Scientist: The target is a bacterial protein, putative nitrogen regulatory protein P-II glnB-like protein 1: MKMIQAIVRPEKANDVVLSLEKTGILALTRMDVMGHGRQRGIHVGTIHYAEIAKVFFMIVVENHDMDRAVNAIRIAACTGNPGDGKIFVSSLLESRTIRESGKSVASQKITDHESTPLSGKGV

The starting binder is a nanobody, numbered sequentially along its chain: QVQLQESGGGLVQPGGSLRLSCAASGRTISTDDASWFRQAPGKEREFVAVAFASGGITFYADSVQGRFTVSRDDAKNTVYLQMNSLKPEDTAVYYCAIFPSLSEGNFPDYWGQGTQVTVSS

The two are predicted to dock like this:
């Protein structure tokens, strides 16, 4: 299993959701965040803001869905300009549904030894 | 050396149609996600359409949904964009982009040079 964390432009967030849904990824969590990135903020007239509004996505996928999910986000969110955001991918040790007492089983044939597939319920 | 060659752009009247082609060489794109982007003068580049490598899945920007159709011919290593019911707002440079599978290595994304589409009377 993989955890995907994506930071994207707010105006692209709805396109990202629709792109993921089209690829069969329905369970996601999103939240509004403030970023302080390499862009070093923005200017509004003569005022410089050090932080910029972004949208954060948290998505858990099976290992075989990871590439499709990452590219669905990148393609929908890309403008080619600084401030497009970033995607982080990490292996999950385990995932548990709060109302259930099981955990996902890691795939042993993938280079990522700690991955755990999730067959879960969405947020 | 991977190259993307776009063709099929041009001048067209409102309501007209164009078909863009993107021929890839130096890489087999059958496992890649194949997409179209566009950039109008004074605007940022924006997503238009994608043909994902798996399942025949396509996705479109809202502004082109129902008018544009992306397709791929993996045997010809080529991606197409059929553009119907063209509007002046569709005037832009159209770019082909190939997004490789991340699990196959650290391959870069590949971009074409672009083809101009102009919709005006």
């Amino acid at each position: 299993m993989k955890m995907i964390q994506a930071i994207v432009r707010p105006e692209k967030a709805n396109d990202v959701v629709l792109s993921l849904e089209k690829t069969g990824i329905l369970a996601l969590t999103r939240m509004d965040v403030m970023g302080h990135g390499r862009q070093r903020g923005i200017h509004v007239g003569t005022i410089h803001y050090a932080e910029i509004a972004k949208v954060f996505f948290m998505i858990v996928v099976e290992n075989h869905d990871m590439d499709r999910a990452v590219n669905a986000i990148r393609i929908a969110a890309c403008t080619g300009n600084p401030g497009d955001g970033k995607i982080f991918v990490s292996s999950l040790l385990e995932s548990r549904t709060i109302r259930e007492s099981g955990k996902s089983v890691a795939s042993q044939k993938i280079t990522d030894h700690e991955s755990t597939p999730l067959s879960g319920k969405g947020v | 050396q991977v190259q993307l060659q776009e063709s099929g752009g041009g001048l067209v009247q409102p309501g007209g149609s164009l078909r863009l082609s993107c021929a890839a060489s130096g890489r087999t794109i059958s496992t890649d996600d194949a997409s179209w982007f566009r950039q109008a003068p004074g605007k940022e580049r924006e997503f238009v359409a994608v043909a994902f490598a798996s399942g025949g899945i396509t996705f479109y920007a809202d502004s082109v949904q129902g008018r544009f159709t992306v397709s791929r011919d993996d045997a010809k290593n080529t991606v197409y964009l059929q553009m119907n019911s063209l509007k002046p707002e569709d005037t832009a440079v159209y770019y082909c982009a190939i997004f490789p599978s991340l699990s196959e290595g650290n391959f870069p994304d590949y971009w074409g040079q672009g083809t101009q589409v102009t919709v005006s009377s």

Where do they meet?

Colleague: Mainly on the target's helices, around Asp15 to Thr23 and Asp67 to Ile75. The nanobody's CDR2 loop lies against the first stretch and CDR3 against the second, while framework residues reach the target loop at Cys78 to Asn81. Every structure and effect on binding here is computed, a prediction model's judgment of the interface, with nothing measured.

Scientist: What does p.Asp33Ser/p.Thr58Glu/p.Leu102His do to the nanobody?

Colleague: It is predicted to bind more weakly. Originally, Asp33 in CDR1 hydrogen-bonds to target Asn71, Thr58 in CDR2 grazes target Lys22, and Leu102 in CDR3 rests against target Val70. The mutant has no reliable placement, so its contacts are unknown.

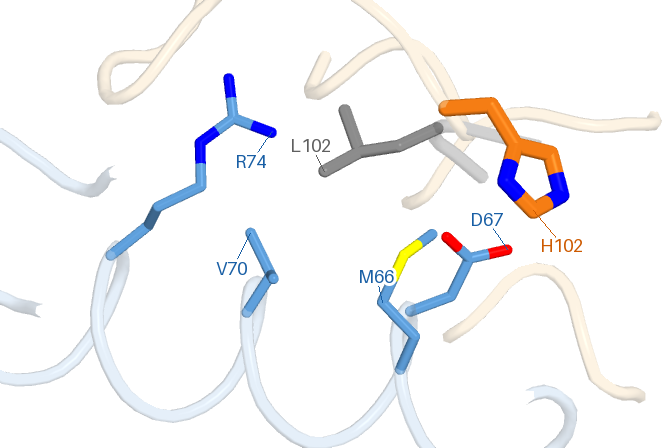
Close-up of p.Leu102His with target Asp67, Val70 and Arg74, showing the old side chain in gray, the new in orange and target residues in blue. Here and below, any dashes link polar atoms that lie close in one sampled model; some don't hold up in repeat predictions, and the text doesn't count them.

Scientist: And p.Asp33Asn/p.Phe59Arg/p.Phe99Gln?

Colleague: A predicted loss, with no dependable pose. Phe59 in CDR2 normally covers target Leu18, Ser19 and Lys22, and Phe99 in CDR3 covers target Arg74 and Ile75. Polar replacements may suit those surfaces poorly, though the bonding residue Asp33 changes too.

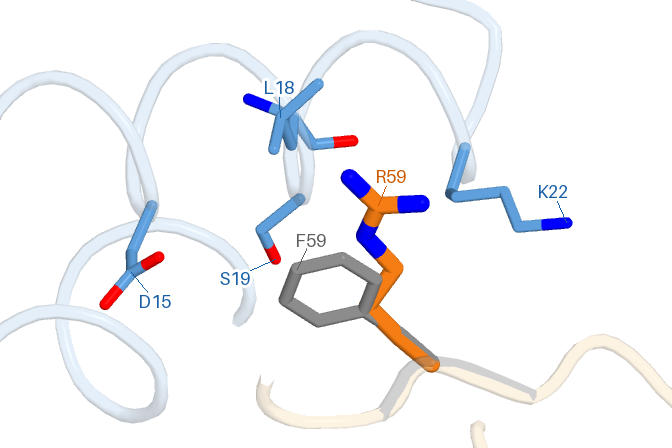
p.Phe59Arg, overlaid on the earlier pose, with target Leu18, Ser19 and Lys22.

Scientist: What about p.Phe59Gly/p.Phe99Tyr?

Colleague: It comes out behind in the prediction, and its position is uncertain. Glycine removes the ring lying on target Leu18, while tyrosine adds a hydroxyl near target Ile75. Either could be responsible.

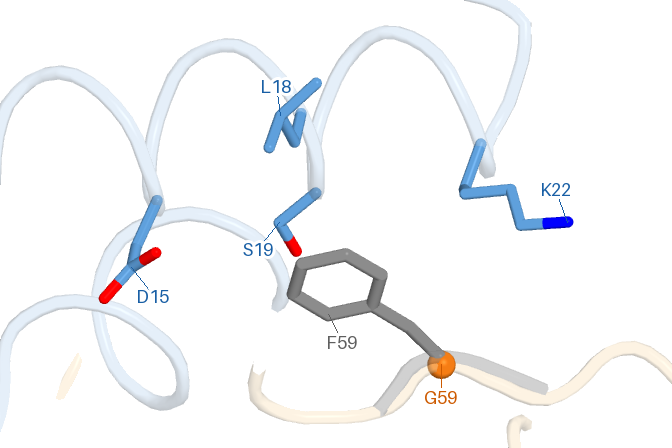
p.Phe59Gly, overlaid on the earlier pose, with target Leu18, Ser19 and Lys22.

Scientist: How does p.Pro100Val/p.Glu104Gly fare?

Colleague: The pair is predicted to be harmful, leaving no trustworthy complex. Pro100 bonds to target Asn71 through its backbone, whereas Glu104 has no lasting contact. Losing proline and adding glycine might both loosen CDR3.

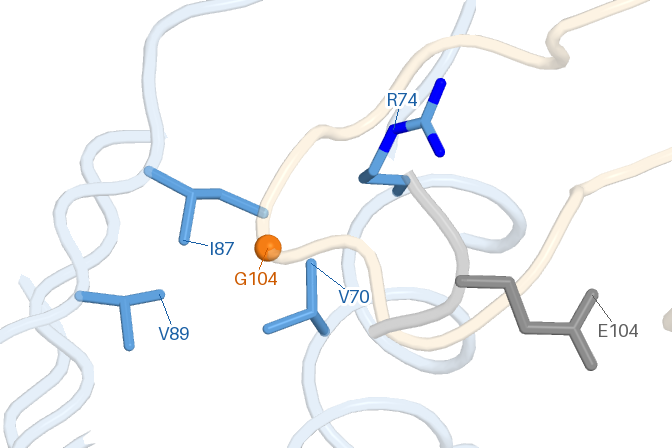
p.Glu104Gly, overlaid on the earlier pose, with target Val70, Arg74 and Val89.

Scientist: And p.Val50Trp/p.Leu102Phe?

Colleague: Weaker binding is predicted, without a settled pose. Val50 in CDR2 touches target Ile75, and Leu102 touches target Val70. Both stay hydrophobic, but the larger rings may not fit.

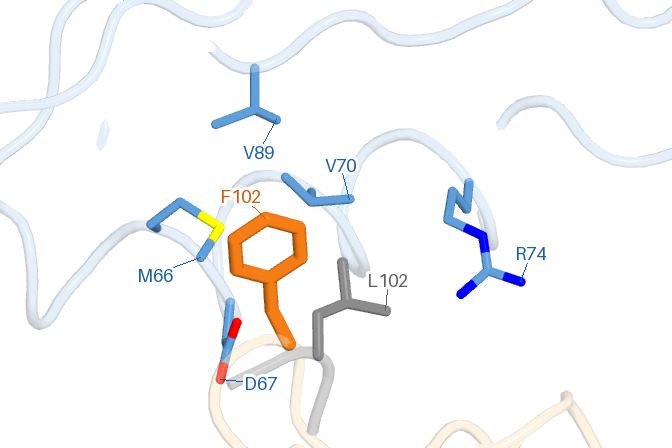
p.Leu102Phe, overlaid on the earlier pose, with target Met66, Val70 and Arg74.

Scientist: What happens with p.Asp33Glu/p.Phe99Gly/p.Leu102Ile?

Colleague: This is a predicted loss, and the model cannot place it firmly. Two changes are conservative, but glycine strips away the ring against target Arg74 and Ile75. That is a plausible cause, though not an isolated one.

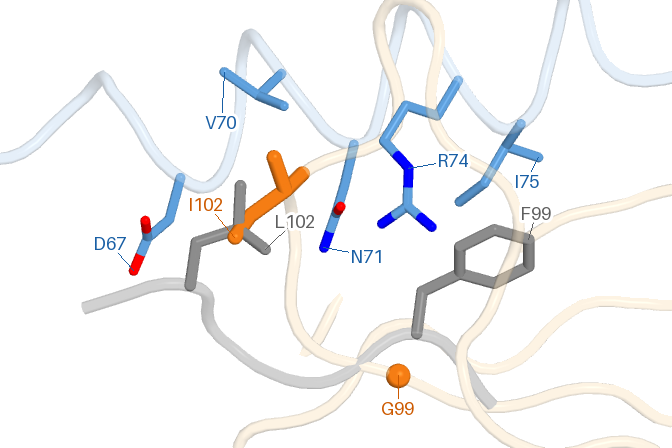
p.Phe99Gly/p.Leu102Ile, overlaid on the earlier pose, with target Val70, Arg74 and Ile75.

Scientist: And p.Ile57Ser/p.Phe59His, in CDR2?

Colleague: It falls behind in the prediction, so the starting nanobody remains the best design so far. Ile57 and Phe59 both lean on target Lys22, whose long hydrocarbon stem may prefer nonpolar neighbors. No reliable pose emerges to check that.

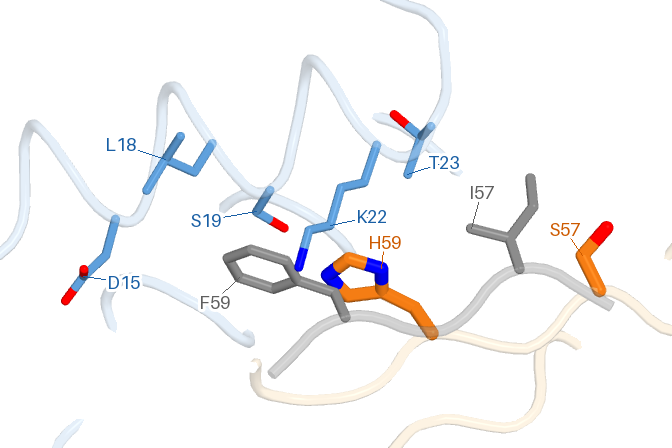
p.Ile57Ser/p.Phe59His with target Leu18, Ser19 and Lys22.

Scientist: What does p.Ser101Thr/p.Pro108Lys do in CDR3?

Colleague: It is predicted to bind more tightly, and both changes are kept. Ser101's hydrogen bond to target Asp67 gives way to a glancing touch, and position 108 has no stable contact either way, so the direct contacts don't explain it. Elsewhere, Leu102 leaves target Val70, the nanobody's Phe107 settles on target Asp67 and Val70, and framework Arg45 meets target Thr79. The loop may be reseating itself.

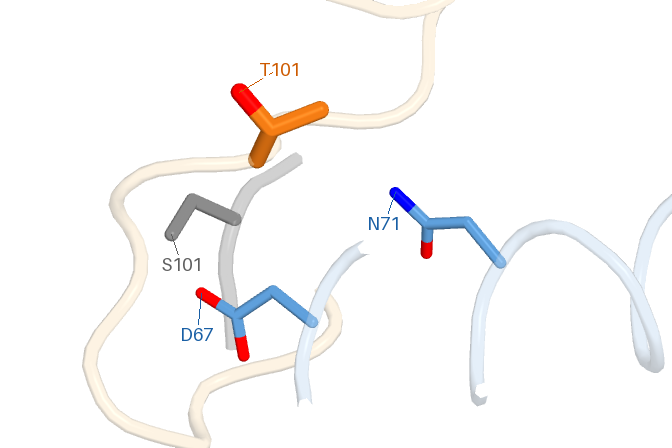
p.Ser101Thr with target Asp67 and Asn71.

Scientist: On that design, what about p.Phe59Trp/p.Phe99Trp?

Colleague: A large predicted gain, making it the best design so far. Trp59 keeps phenylalanine's contacts with target Asp15, Leu18, Ser19 and Lys22, and adds Ala76. Trp99 keeps target Arg74 and Ile75 and now lies against Asn71, as well as retaining a backbone bond to it. The broader rings probably bury more surface, outweighing Asp33's lost bond to target Asn71, but their shares can't be separated.

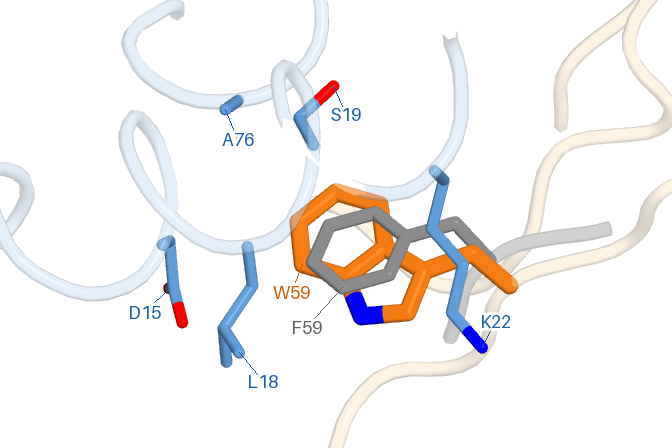
p.Phe59Trp with target Asp15, Leu18, Ser19, Lys22 and Ala76.

Scientist: And p.Asp33Ile/p.Thr101Lys/p.Lys108Gln?

Colleague: It is predicted to bind much more weakly, with no credible pose. The old residues only skim the target: Asp33 at Asn71 and Ile75, Thr101 at Asp67 and Asn71, and Lys108 at Arg74. Such light contacts don't account for the drop.

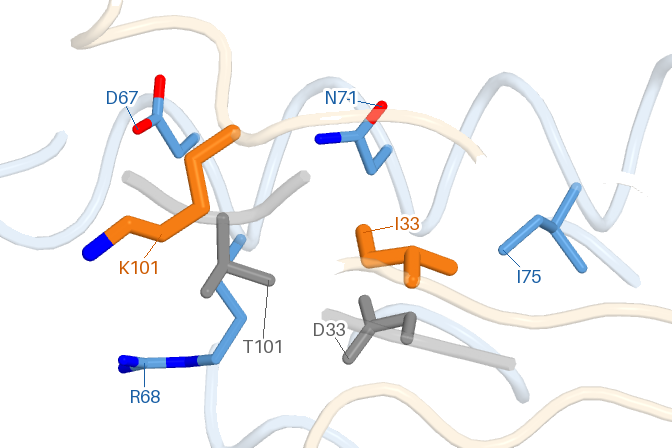
p.Asp33Ile/p.Thr101Lys with target Asp67, Asn71 and Ile75.

Scientist: How about p.Ser54Tyr/p.Asn106Lys/p.Asp109Glu?

Colleague: The trio is predicted to be helpful, and all three carry forward. In CDR2, Ser54 only brushes target Arg68, whereas Tyr54 rests against both Arg68 and Thr23. In CDR3, Glu109 preserves aspartate's salt bridge to target Arg74, though not its packing, and position 106 makes no consistent contact. Asp33 also gains contact with target Ile75. The tyrosine's extra coverage is an appealing explanation, but unproven.

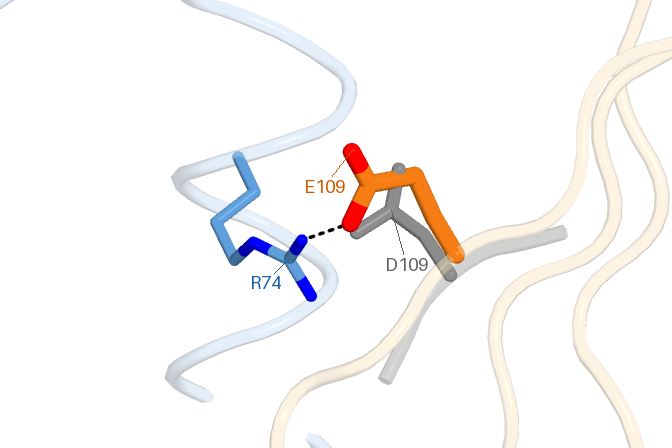
p.Asp109Glu with target Arg74.

Scientist: What does p.Pro100Arg/p.Phe107Leu do?

Colleague: It comes out far behind in the prediction and cannot be positioned reliably. Phe107 spans target Met66, Asp67, Val70 and Arg74, with a backbone bond to Arg74, and leucine may cover too little. Arginine also replaces the rigid proline bonded to target Asn71, bringing positive charge near Arg74.

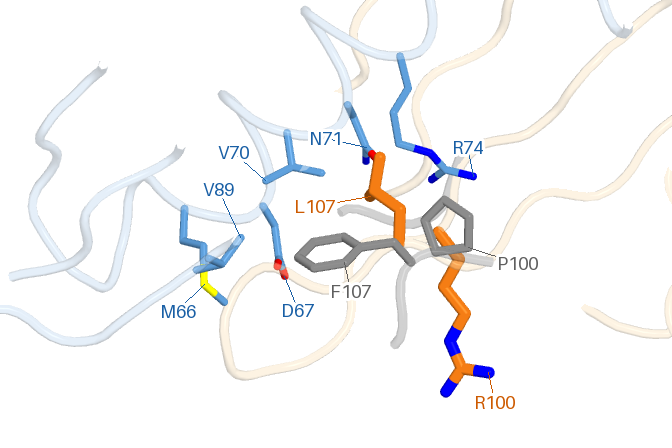
p.Pro100Arg/p.Phe107Leu, overlaid on the earlier pose, with target Met66, Val70, Asn71 and Arg74.

Scientist: And p.Tyr54Gly/p.Trp99Phe/p.Glu109Asp?

Colleague: Binding is predicted to weaken. Gly54 gives up target Thr23 and Arg68, while Phe99 still reaches target Asn71, Arg74 and Ile75, and Asp109 still pairs with Arg74. Framework Phe37 and Trp111 lose target Cys78, and Asp33 loses target Ile75. New contacts from Glu44 to target Asn81 and Glu104 to target Asp67 apparently don't compensate for the reduced packing.

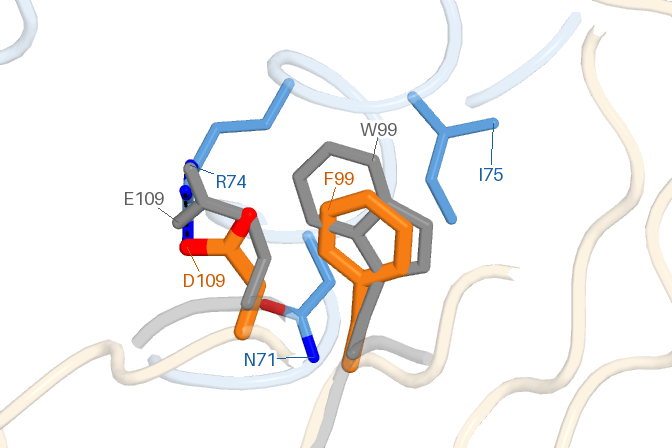
p.Trp99Phe/p.Glu109Asp with target Asn71, Arg74 and Ile75.

Scientist: What about p.Ser103Asn/p.Gly105Pro/p.Glu109Asp?

Colleague: A large predicted loss, with no clear pose. Ser103 bonds to target Asp67 through both backbone and side chain, and Gly105 just grazes target Met66 and Asp67. Asparagine and proline could distort this stretch. Asp109 forms the Arg74 salt bridge in other designs, so it seems a less likely cause.

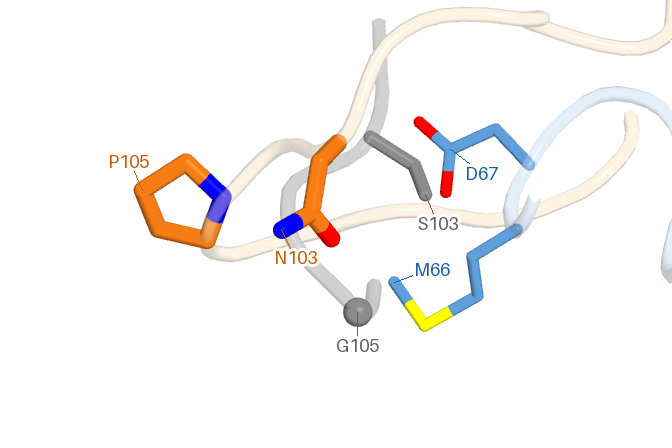
p.Ser103Asn/p.Gly105Pro, overlaid on the earlier pose, with target Met66 and Asp67.

Scientist: And p.Trp99Tyr/p.Ser103Phe?

Colleague: This is predicted to be very harmful, and the placement is unresolved. Phenylalanine lacks the hydroxyl that Ser103 offers target Asp67, and tyrosine changes the ring lying over target Asn71, Arg74 and Ile75. Either or both may matter.

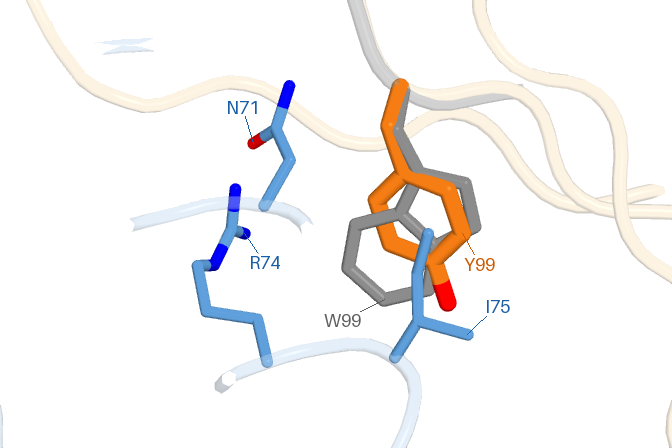
p.Trp99Tyr, overlaid on the earlier pose, with target Asn71, Arg74 and Ile75.

Scientist: How does p.Tyr54Asp/p.Pro100Lys fare?

Colleague: Much weaker binding is predicted. Asp54 forms a salt bridge with target Arg68, but gives up tyrosine's packing there and on Thr23. Lys100 loses proline's backbone bond to target Asn71 and only skims Asn71 and Arg74. The new charge pair seems insufficient to offset those losses.

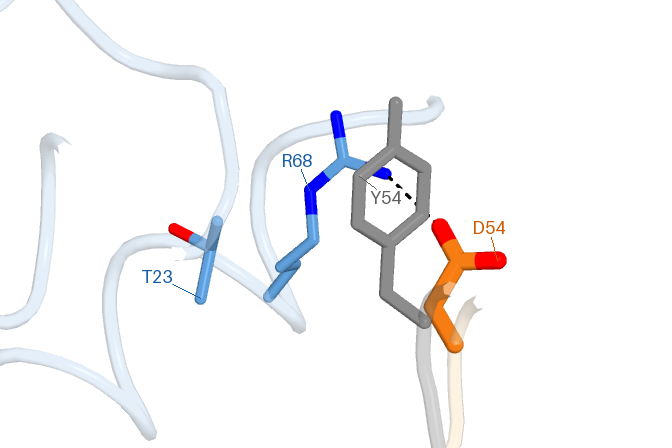
p.Tyr54Asp with target Thr23 and Arg68.

Scientist: Which design is best overall?

Colleague: The one carrying p.Ser54Tyr/p.Phe59Trp/p.Phe99Trp/p.Ser101Thr/p.Asn106Lys/p.Pro108Lys/p.Asp109Glu. It is predicted to bind far more tightly than the start, with a confidently modelled interface.

Its sequence is: QVQLQESGGGLVQPGGSLRLSCAASGRTISTDDASWFRQAPGKEREFVAVAFAYGGITWYADSVQGRFTVSRDDAKNTVYLQMNSLKPEDTAVYYCAIWPTLSEGKFKEYWGQGTQVTVSS

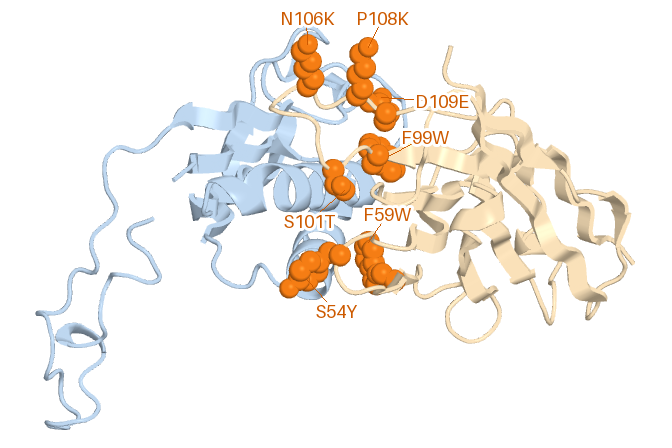
The final complex, with the target pale blue, the nanobody pale orange and side chains differing from the start as orange spheres.

Scientist: So what does this target want from a binder?

Colleague: The predictions favor broad aromatic side chains against its helices: Trp59 over target Leu18 to Lys22, Trp99 over Asn71, Arg74 and Ile75, Phe107 over Met66 and Val70, and Tyr54 over Thr23 and Arg68. The nanobody's hydrophobic Phe37, Phe47 and Val50 surround target Ile75. Polar anchors complete the fit: Pro100's backbone to target Asn71, a small hydroxyl at 103 for target Asp67, and an acid at 109 for target Arg74.

They disfavor small or polar replacements for those rings, bulk at 50 or 103, and replacing Pro100. Since every mutant combines changes, these preferences are inferred from groups and remain uncertain for any single position.